Mutating a nanobody against an OmpA family protein

The target is an OmpA family protein from Hyphomicrobiales: MRQWLYCLAVLGLFSVPQVGFAQSAKTAGYSRDDVVNFLIEQADLGQSRAVCMGTKSECAAKTKPKGFDMLLTFDLDSARLSEAAQKNLDIISQALIDGRLKAAKFRVEGHTDARGGDKYNMTLSTERADAVVSYLEKKQVPADRLQAIGFGKSVPRTSNPFDPENRRVELKLSTE

The starting nanobody, numbered sequentially like the target: EVQLVESGGGLVQAGGSLRLSCVASGIISFTDVLAWYRQPPGNERDWVATIRDDIINYADSVKGRFTVSRDNAKNTLYLQMNSLEPEDTATYYCWDKDRQIWGQGTLVTVSS

In silico complex, binder last:
């Protein structure tokens, strides 16, 4: 029995297993428009960096391009895309073919946490980024607009290098 | 516009030490992702170390021998290299991940 009969109404003598959506916390929401608006904002930041007025830190934060976390899940030691990852990539693919982005190119950046060695993690992160690019190409994103890059464990998101949040694939506007 | 210029490379005997500098000609912050990479002769560019805020991460081959630091007032990233080995011979590059900007590189040669 993998489903709760009800979510939070369980009281008393019954123990009801929590039924988590496999992607509920990670796929809690972005739409095609969320992705498009994010990427357009990054393109605008790249164009207006020279005009920032403020402190050094404020200007750096305002002019710094960011990656979009695609919220993809992978099995341990695997580059295989889950059904939930494919649903997210379907949304991403629709965003990337939007006419407002037709001239843009993108990098798919793979990351791991610190478990394992440098070379192993570089290979795994590259294979995950490759799997994402291959899926997007099947969904009709032109191949010349996509580049897969692995970073292994070299770029953690959090101060704890073993944090599961470091395992991610980001979509980033290419400056090339 | 940010430009990165590395310096401090040269010839050093095995077991020696060398300190590299990377000076940024624009605004950088402690939240920027800055890194050192190296390219051994005839090989691909390898990751050496990364810094963002106080988070510093090292490649397995240099951990314990190399130390990254940053002086935000001078817009300078440093790489202190100790206990150098001939396998550390490479052109060393400074890199700003978010801006996708590389420096020109500085050559380090470690003689046996």
């Amino acid at each position: 029995m993998r489903q709760w009969l009800y979510c939070l109404a369980v009281l008393g003598l019954f123990s009801v297993p929590q039924v988590g959506f496999a992607q509920s916390a990670k796929t809690a929401g972005y739409s095609r428009d969320d992705v498009v608006n994010f990427l357009i904002e990054q393109a605008d930041l790249g164009q207006s960096r020279a005009v920032c007025m403020g402190t050094k830190s404020e200007c750096a934060a305002k002019t710094k391009p960011k990656g979009f976390d695609m919220l993809l899940t992978f099995d341990l030691d695997s580059a295989r895309l889950s059904e939930a990852a494919q649903k997210n990539l379907d949304i991403i693919s629709q965003a990337l073919i939007d006419g407002r982005l037709k001239a843009a190119k993108f990098r798919v950046e793979g990351h791991t946490d610190a478990r394992g060695g440098d070379k192993y993690n570089m290979t795994l992160s590259t294979e995950r980024a490759d799997a994402v690019v291959s899926y997007l190409e099947k969904k009709q994103v032109p191949a010349d607009r996509l580049q897969a890059i692995g970073f292994g464990k070299s770029v953690p998101r959090t101060s704890n290098p073993f944090d599961p949040e470091n395992r991610r694939v980001e979509l980033k506007l290419s400056t090339e | 516009e940010v430009q990165l210029v590395e310096s401090g490379g040269g010839l050093v005997q095995a077991g020696g030490s060398l300190r590299l500098s990377c000076v940024a000609s624009g605004i950088i912050s402690f939240t920027d992702v800055l890194a050192w990479y190296r390219q051994p002769p005839g090989n691909e560019r390898d990751w050496v170390a990364t810094i963002r805020d106080d988070i510093i991460n090292y490649a397995d081959s240099v951990k314990g021998r190399f130390t990254v630091s940053r002086d935000n007032a001078k817009n300078t990233l440093y790489l202190q290299m100790n206990s150098l080995e001939p396998e550390d011979t490479a052109t060393y590059y400074c890199w700003d991940k978010d801006r996708q900007i590389w420096g020109q590189g500085t050559l380090v040669t470690v003689s046996s």

All structures and changes in binding here are computational predictions, not measurements.

Trial 1 makes R52T, N57E and K97Y in the binder. In CDR2, Arg52 hydrogen-bonds to the target backbone at Pro156 and Arg157, and Asn57 at Lys153. In CDR3, Lys97 forms a salt bridge with the target's Glu109 and lies against Phe151 and Val155, near the like-charged Lys172. The variant ranks lower, with no reliable pose. Threonine may be too short to replace arginine's backbone bonds.

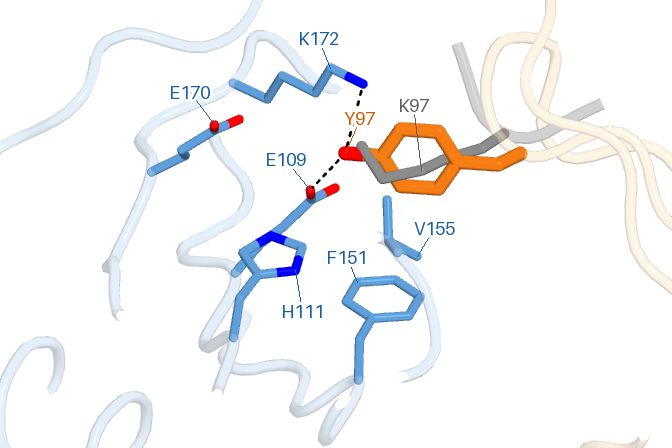
K97Y near the target's Glu109, Phe151 and Lys172, with the old side chain gray, the new one orange and target residues blue. In every panel, a dashed line is a polar contact in that particular model; the text goes by what most predictions agree on, which may be fewer bonds.

Trial 2 combines T31S, W95D and Q100G. Thr31 in CDR1 makes a backbone hydrogen bond to the target's Lys64, while in CDR3 Trp95 rests on its Phe151 and Gln100 on its Arg107. The predicted loss is large, and the placement uncertain. Trading an aromatic ring for a small charged group and removing the glutamine side chain plausibly costs packing.

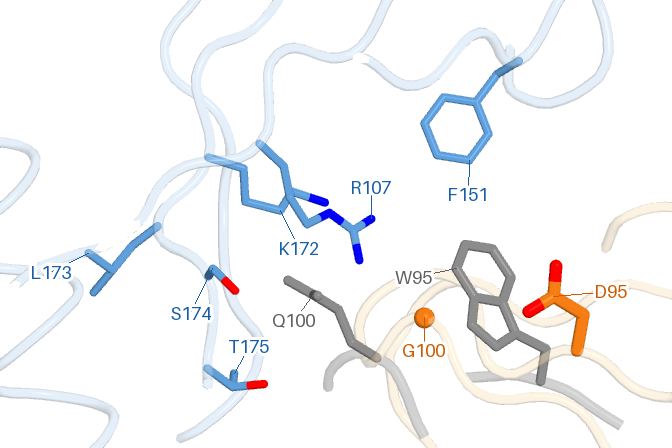
Q100G and W95D with the target's Arg107 and Phe151.

Trial 3 tests T31W, V33E and A59L. Thr31 bonds to the target's Lys64, while Val33 and Ala59 only graze its Val155 and Asp118. Binding is predicted to weaken sharply, and no convincing complex forms. The larger side chains may not fit, and glutamate would bring charge beside a hydrophobic residue.

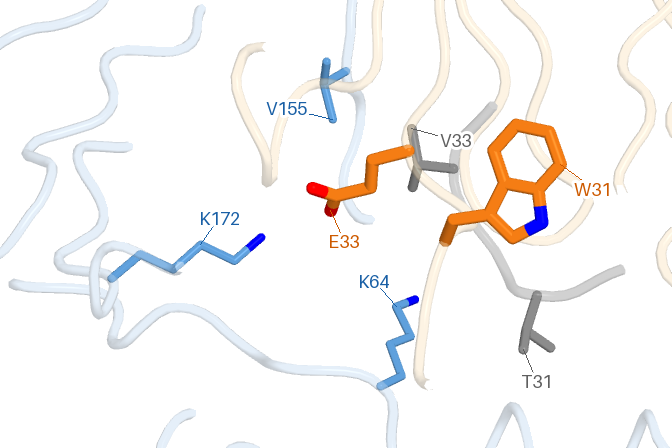
V33E and T31W with the target's Val155 and Lys64.

Trial 4 makes T31L, V33Q and D98F. Thr31 and Val33 meet the target as before; Asp98 in CDR3 sits against its Lys64 and Pro65 and pairs with Lys172. This variant ranks far lower and has no dependable pose. A bulky hydrophobic ring may suit those lysines poorly, though the other mutations could be responsible.

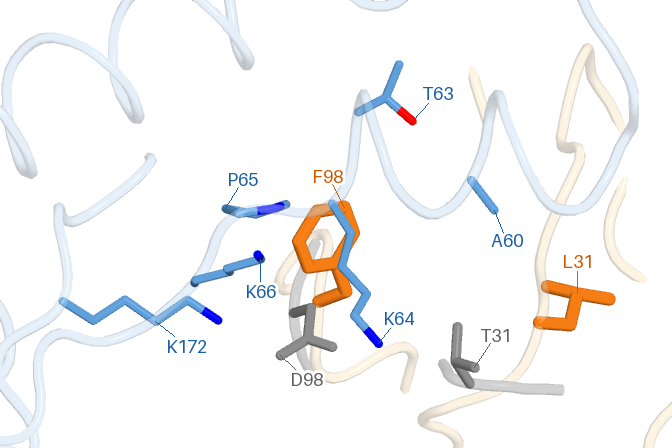
D98F and T31L, laid onto the parent's pose, near the target's Lys64, Pro65 and Lys172.

Trial 5 pairs N57Q with D98I, changing the residues that bond to the target's Lys153 backbone and bridge to its Lys172. The result is a large predicted loss, with the binder's position unresolved. Glutamine keeps the amide but extends its reach, and isoleucine puts a branched hydrocarbon among lysines; either could disturb the fit.

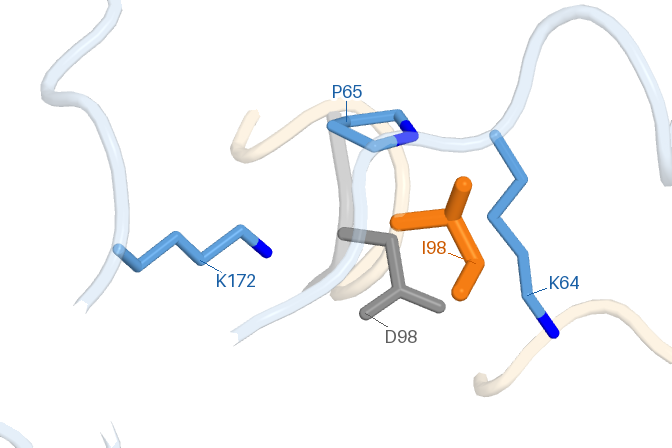
D98I, laid onto the parent's pose, beside the target's Lys64, Pro65 and Lys172.

Trial 6 introduces I55E, R99Y and Q100D. Ile55 in CDR2 lies on the target's Thr158 and Ser159, Arg99 brushes its Ala60 and Thr175, and Gln100 meets its Arg107. The design is predicted to bind much more weakly and finds no clear pose. Aspartate could in principle pair with Arg107, but any benefit appears outweighed, perhaps by lost isoleucine packing.

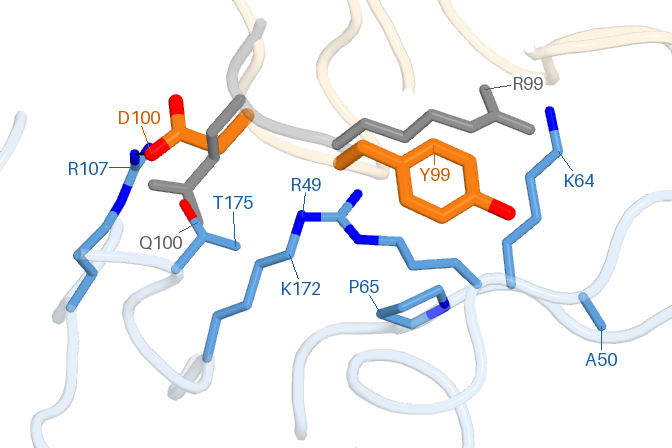
R99Y and Q100D near the target's Arg107 and Thr175.

Trial 7 makes D32S, I55S and N57Y. Asp32 in CDR1 just reaches the target's Lys64, Ile55 contacts its Thr158 and Ser159, and Asn57 bonds to its Lys153. The variant ranks much lower, without a trustworthy pose. Shrinking one CDR2 side chain while enlarging another may spoil the match to this target loop.

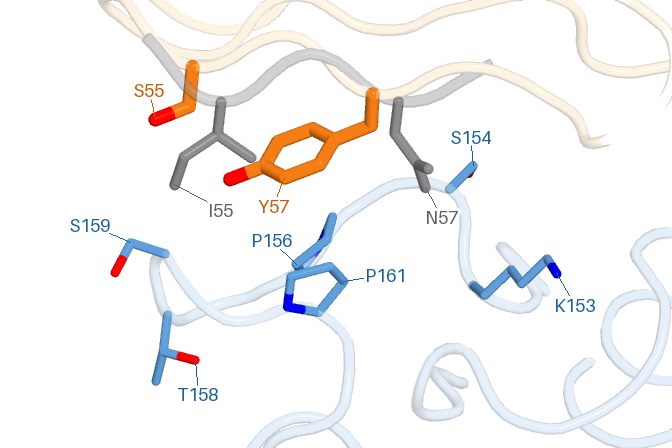
N57Y and I55S along the target's Lys153, Pro156, Thr158 and Ser159.

Trial 8 combines I55V and D98S, at the contacts with the target's Thr158 and Ser159 and with its Lys64, Pro65 and Lys172. A large predicted loss follows, and the pose is uncertain. Valine trims a methylene and serine removes a charge, so the starting interface may have little margin for modest changes.

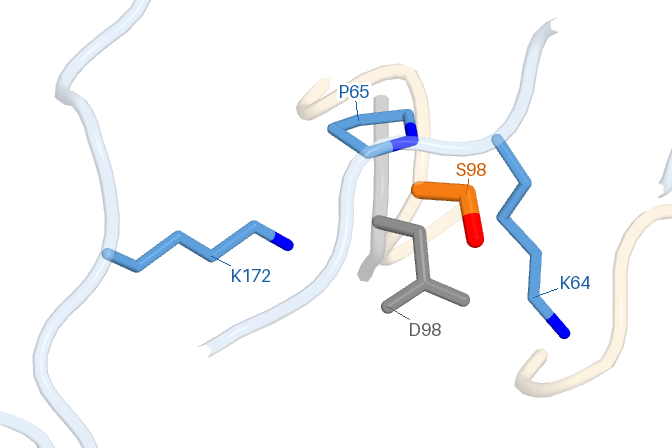
D98S, laid onto the parent's pose, with the target's Lys64, Pro65 and Lys172.

Trial 9 makes R52T, D53G and K97Y. Arg52 holds the target backbone at Pro156 and Arg157, Asp53 has no persistent contact, and Lys97 pairs with the target's Glu109. The design ranks far lower, with no settled placement. It shares R52T and K97Y with trial 1, so the comparison cannot separate those two.

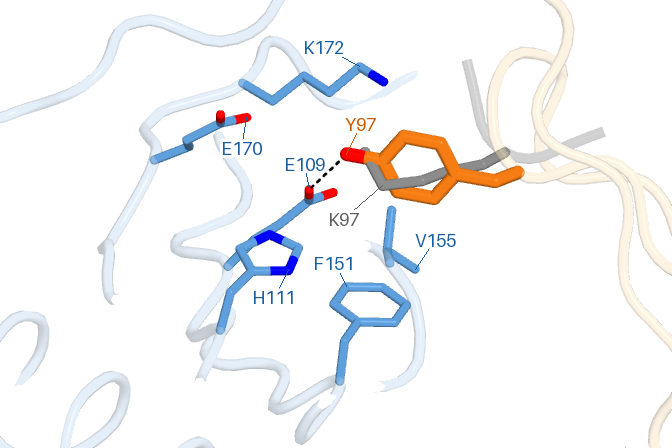
K97Y among the target's Glu109, Phe151, Val155 and Lys172.

Trial 10 tests T50I, N57Y and Q100Y. Thr50 in CDR2 hydrogen-bonds to the backbone of the target's Ser154, Asn57 to that of Lys153, and Gln100 lies against its Arg107. Predicted binding weakens greatly, and no credible pose emerges. Each replacement is larger, so crowding is a possible cause.

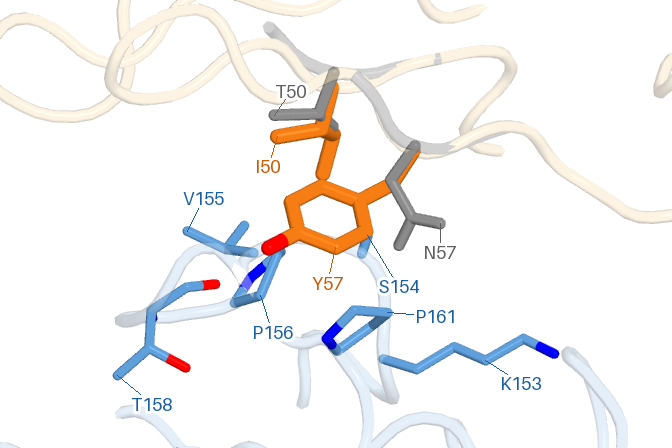
N57Y and T50I, laid onto the parent's pose, near the target's Lys153, Ser154 and Pro156.

Trial 11 makes V33I, N57L and D98E. Val33 skims the target's Val155, Asn57 bonds to its Lys153, and Asp98 pairs with its Lys172. The variant ranks lower. Its pose is too uncertain for contacts to explain why, and no single mutation can be blamed.

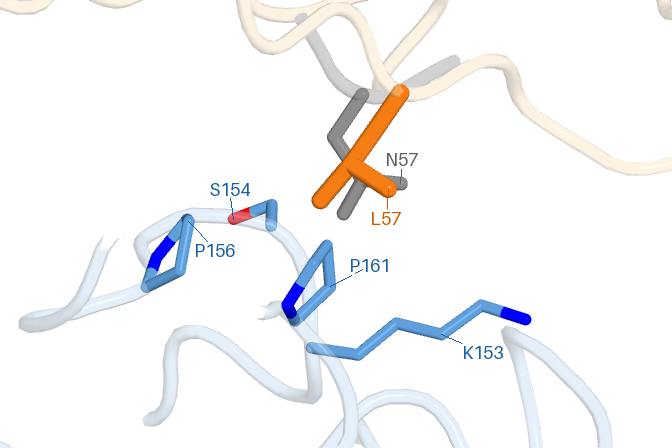
N57L near the target's Lys153, Pro156 and Pro161.

Trial 12 pairs T50V with K97Y. Thr50 bonds to the target's Ser154 backbone, and Lys97 sits between its oppositely charged Glu109 and like-charged Lys172. The pair is predicted to strengthen binding and becomes the parent sequence. In a shifted pose, Val50 rests on Ser154, Tyr97 hydrogen-bonds to Glu109 and packs against it and Phe151, and Thr31 loses its bond to the target's Lys64. Tyrosine probably suits this mixed polar and aromatic patch while avoiding repulsion from Lys172, which casts more suspicion on R52T in trials 1 and 9.

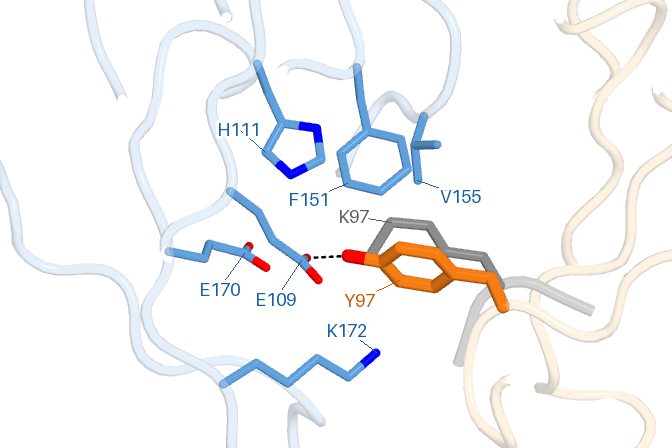
K97Y with the target's Glu109, Phe151 and Lys172.

Trial 13 introduces D32W and D53T, in CDR1 and CDR2, where neither aspartate consistently touches the target in the new parent. The predicted loss is large, with no reliable pose. Contacts do not explain it; tryptophan's bulk or altered loop shapes might.

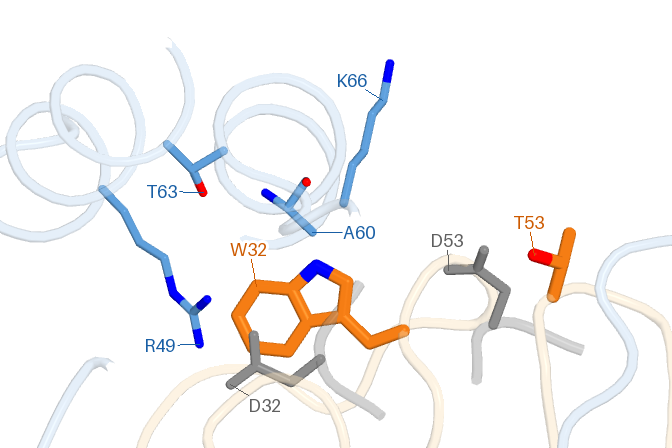
D32W and D53T with the target's Arg49, Ala60, Thr63 and Lys66.

Trial 14 makes D53S, Y97L and R99G. Asp53 and Arg99 lack stable contacts, while Tyr97 engages the target's Glu109 and Phe151. The variant ranks higher, and all three mutations carry forward. Ser53 stays free, Leu97 lies against Phe151 and Val155, and Gly99 lightly touches the target's Arg49, Lys64 and Thr175. As the pose shifts, Gln100 bonds to the target backbone at Leu173 and Thr175. Removing arginine may let CDR3 settle closer to this positively charged surface, offsetting the lost Glu109 bond.

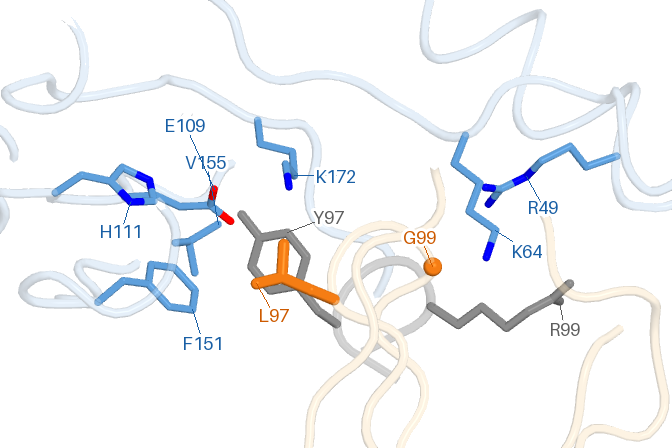
Y97L and R99G near the target's Phe151, Val155, Arg49 and Lys64.

Trial 15 makes V50T, N57L and L97Y. Val50 contacts the target's Ser154, Asn57 bonds to its Lys153 and Ser154 backbone and touches Pro156, and Leu97 rests on its Phe151 and Val155. This design is predicted to bind more tightly and becomes the parent sequence. Thr50 regains its Ser154 bond, Leu57 packs against Pro156 and Pro161, and Tyr97 keeps leucine's partners while hydrogen-bonding to Glu109 and Lys172. The pose shifts: the binder's Thr31 gains a hydrogen bond to Lys64 and its Asp46 a salt bridge to Lys119, while Arg52 loses its Pro156 bond and Asp98 its Lys172 bridge. The restored hydroxyls and leucine's fit against proline rings may all contribute. N57L also appeared in trial 11, so context probably matters.

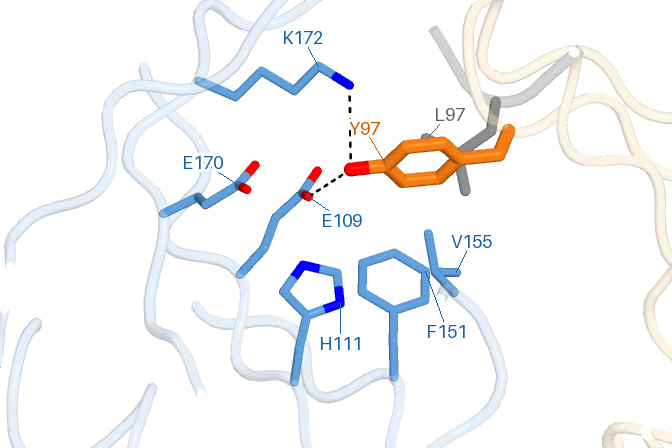
L97Y among the target's Glu109, Phe151, Val155 and Lys172.

Trial 16 combines V33T and S53G. Val33 now packs against the target's Val155, and Ser53 has no regular partner. The variant ranks far lower. Thr33 only grazes Val155, Gly53 stays free, and the pose shifts. Arg52 and Gln100 gain hydrogen bonds, but the Thr31 bond to the target's Lys64 and the Asp46 bridge to its Lys119 disappear. A hydroxyl may suit the valine contact poorly, and glycine may loosen CDR2.

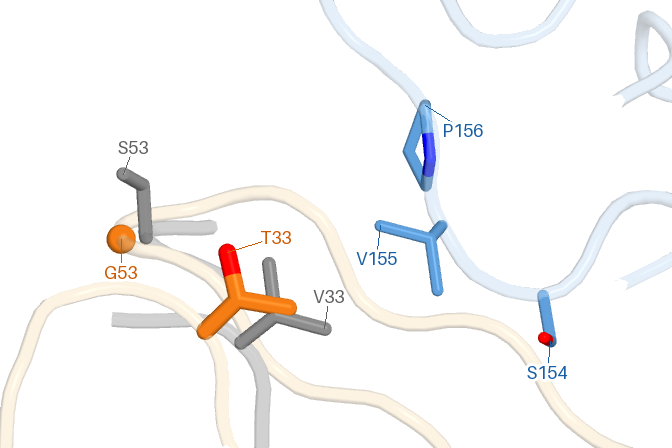
V33T and S53G with the target's Ser154, Val155 and Pro156.

Trial 17 tests R52I, L57S and G99R. Arg52 bonds to the target's Arg157 backbone, Leu57 covers its Pro156 and Pro161, and Gly99 brushes its Thr175. Binding is predicted to weaken greatly, with no well-defined pose. Isoleucine's side chain cannot hydrogen-bond and serine offers little surface for the prolines, so CDR2 probably loses its grip, though the returning Arg99 may also contribute.

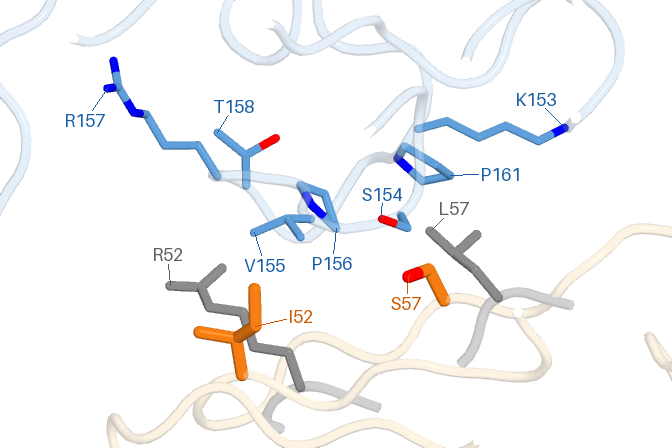
R52I and L57S along the target's Pro156, Arg157 and Pro161.

Trial 18 makes G26A, T31N and D98G. Gly26 has no steady partner, Thr31 hydrogen-bonds to the target's Lys64, and Asp98 bridges to that lysine and lies against Pro65. The variant ranks about level, and the parent sequence stays. Ala26 and Asn31 make no lasting contacts, Gly98 makes only faint ones, and Tyr97 loses its bond to the target's Lys172. The binder's Asp96 takes up a salt bridge with Lys64, which may compensate.

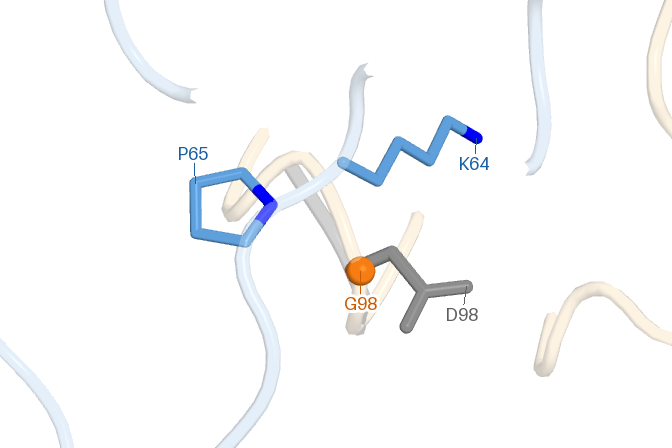
D98G beside the target's Lys64 and Pro65.

The best design comes from trial 15, carries D53S, N57L, K97Y and R99G, and ranks far higher than the start, with a confidently predicted interface: EVQLVESGGGLVQAGGSLRLSCVASGIISFTDVLAWYRQPPGNERDWVATIRSDIILYADSVKGRFTVSRDNAKNTLYLQMNSLEPEDTATYYCWDYDGQIWGQGTLVTVSS

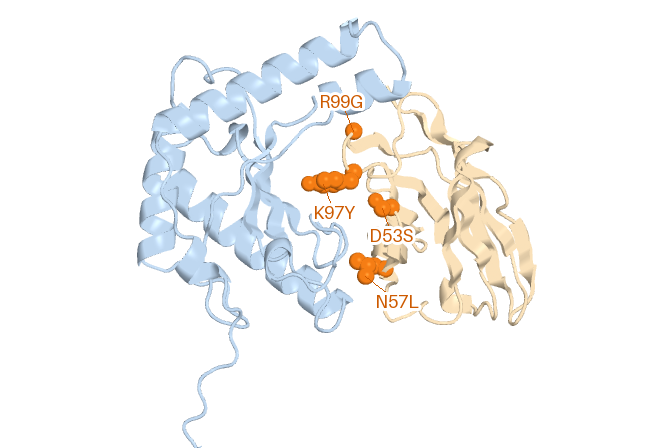
The final complex, with the target pale blue, the binder pale orange and side chains that differ from the start as orange spheres.

The predictions favor a binder that covers the target's Phe151 and Val155 with hydrophobic side chains, here Trp95, Tyr97 and Val33. Tyrosine at 97 also reaches the target's Glu109 and Lys172, although leucine is workable. Along the target loop from Lys153 to Pro161, they favor backbone hydrogen bonds from Thr50 and Arg52, with packing from Ile55, Leu57 and framework Trp47. Valine is tolerated at 50. Gln100 lies against the target's Arg107, and glycine at 99 accompanies a predicted gain.

Acidic binder residues complement the target's lysines: Asp46 meets Lys119, and Asp32 and Asp98 meet Lys64, where Asp96 appears able to substitute. The predictions discourage bulky hydrophobic residues at 31, 32 and 98, polar ones at 33, and replacing Arg52, Ile55, Trp95 or Gln100. Every trial changes several residues, so these preferences remain inferences from combinations.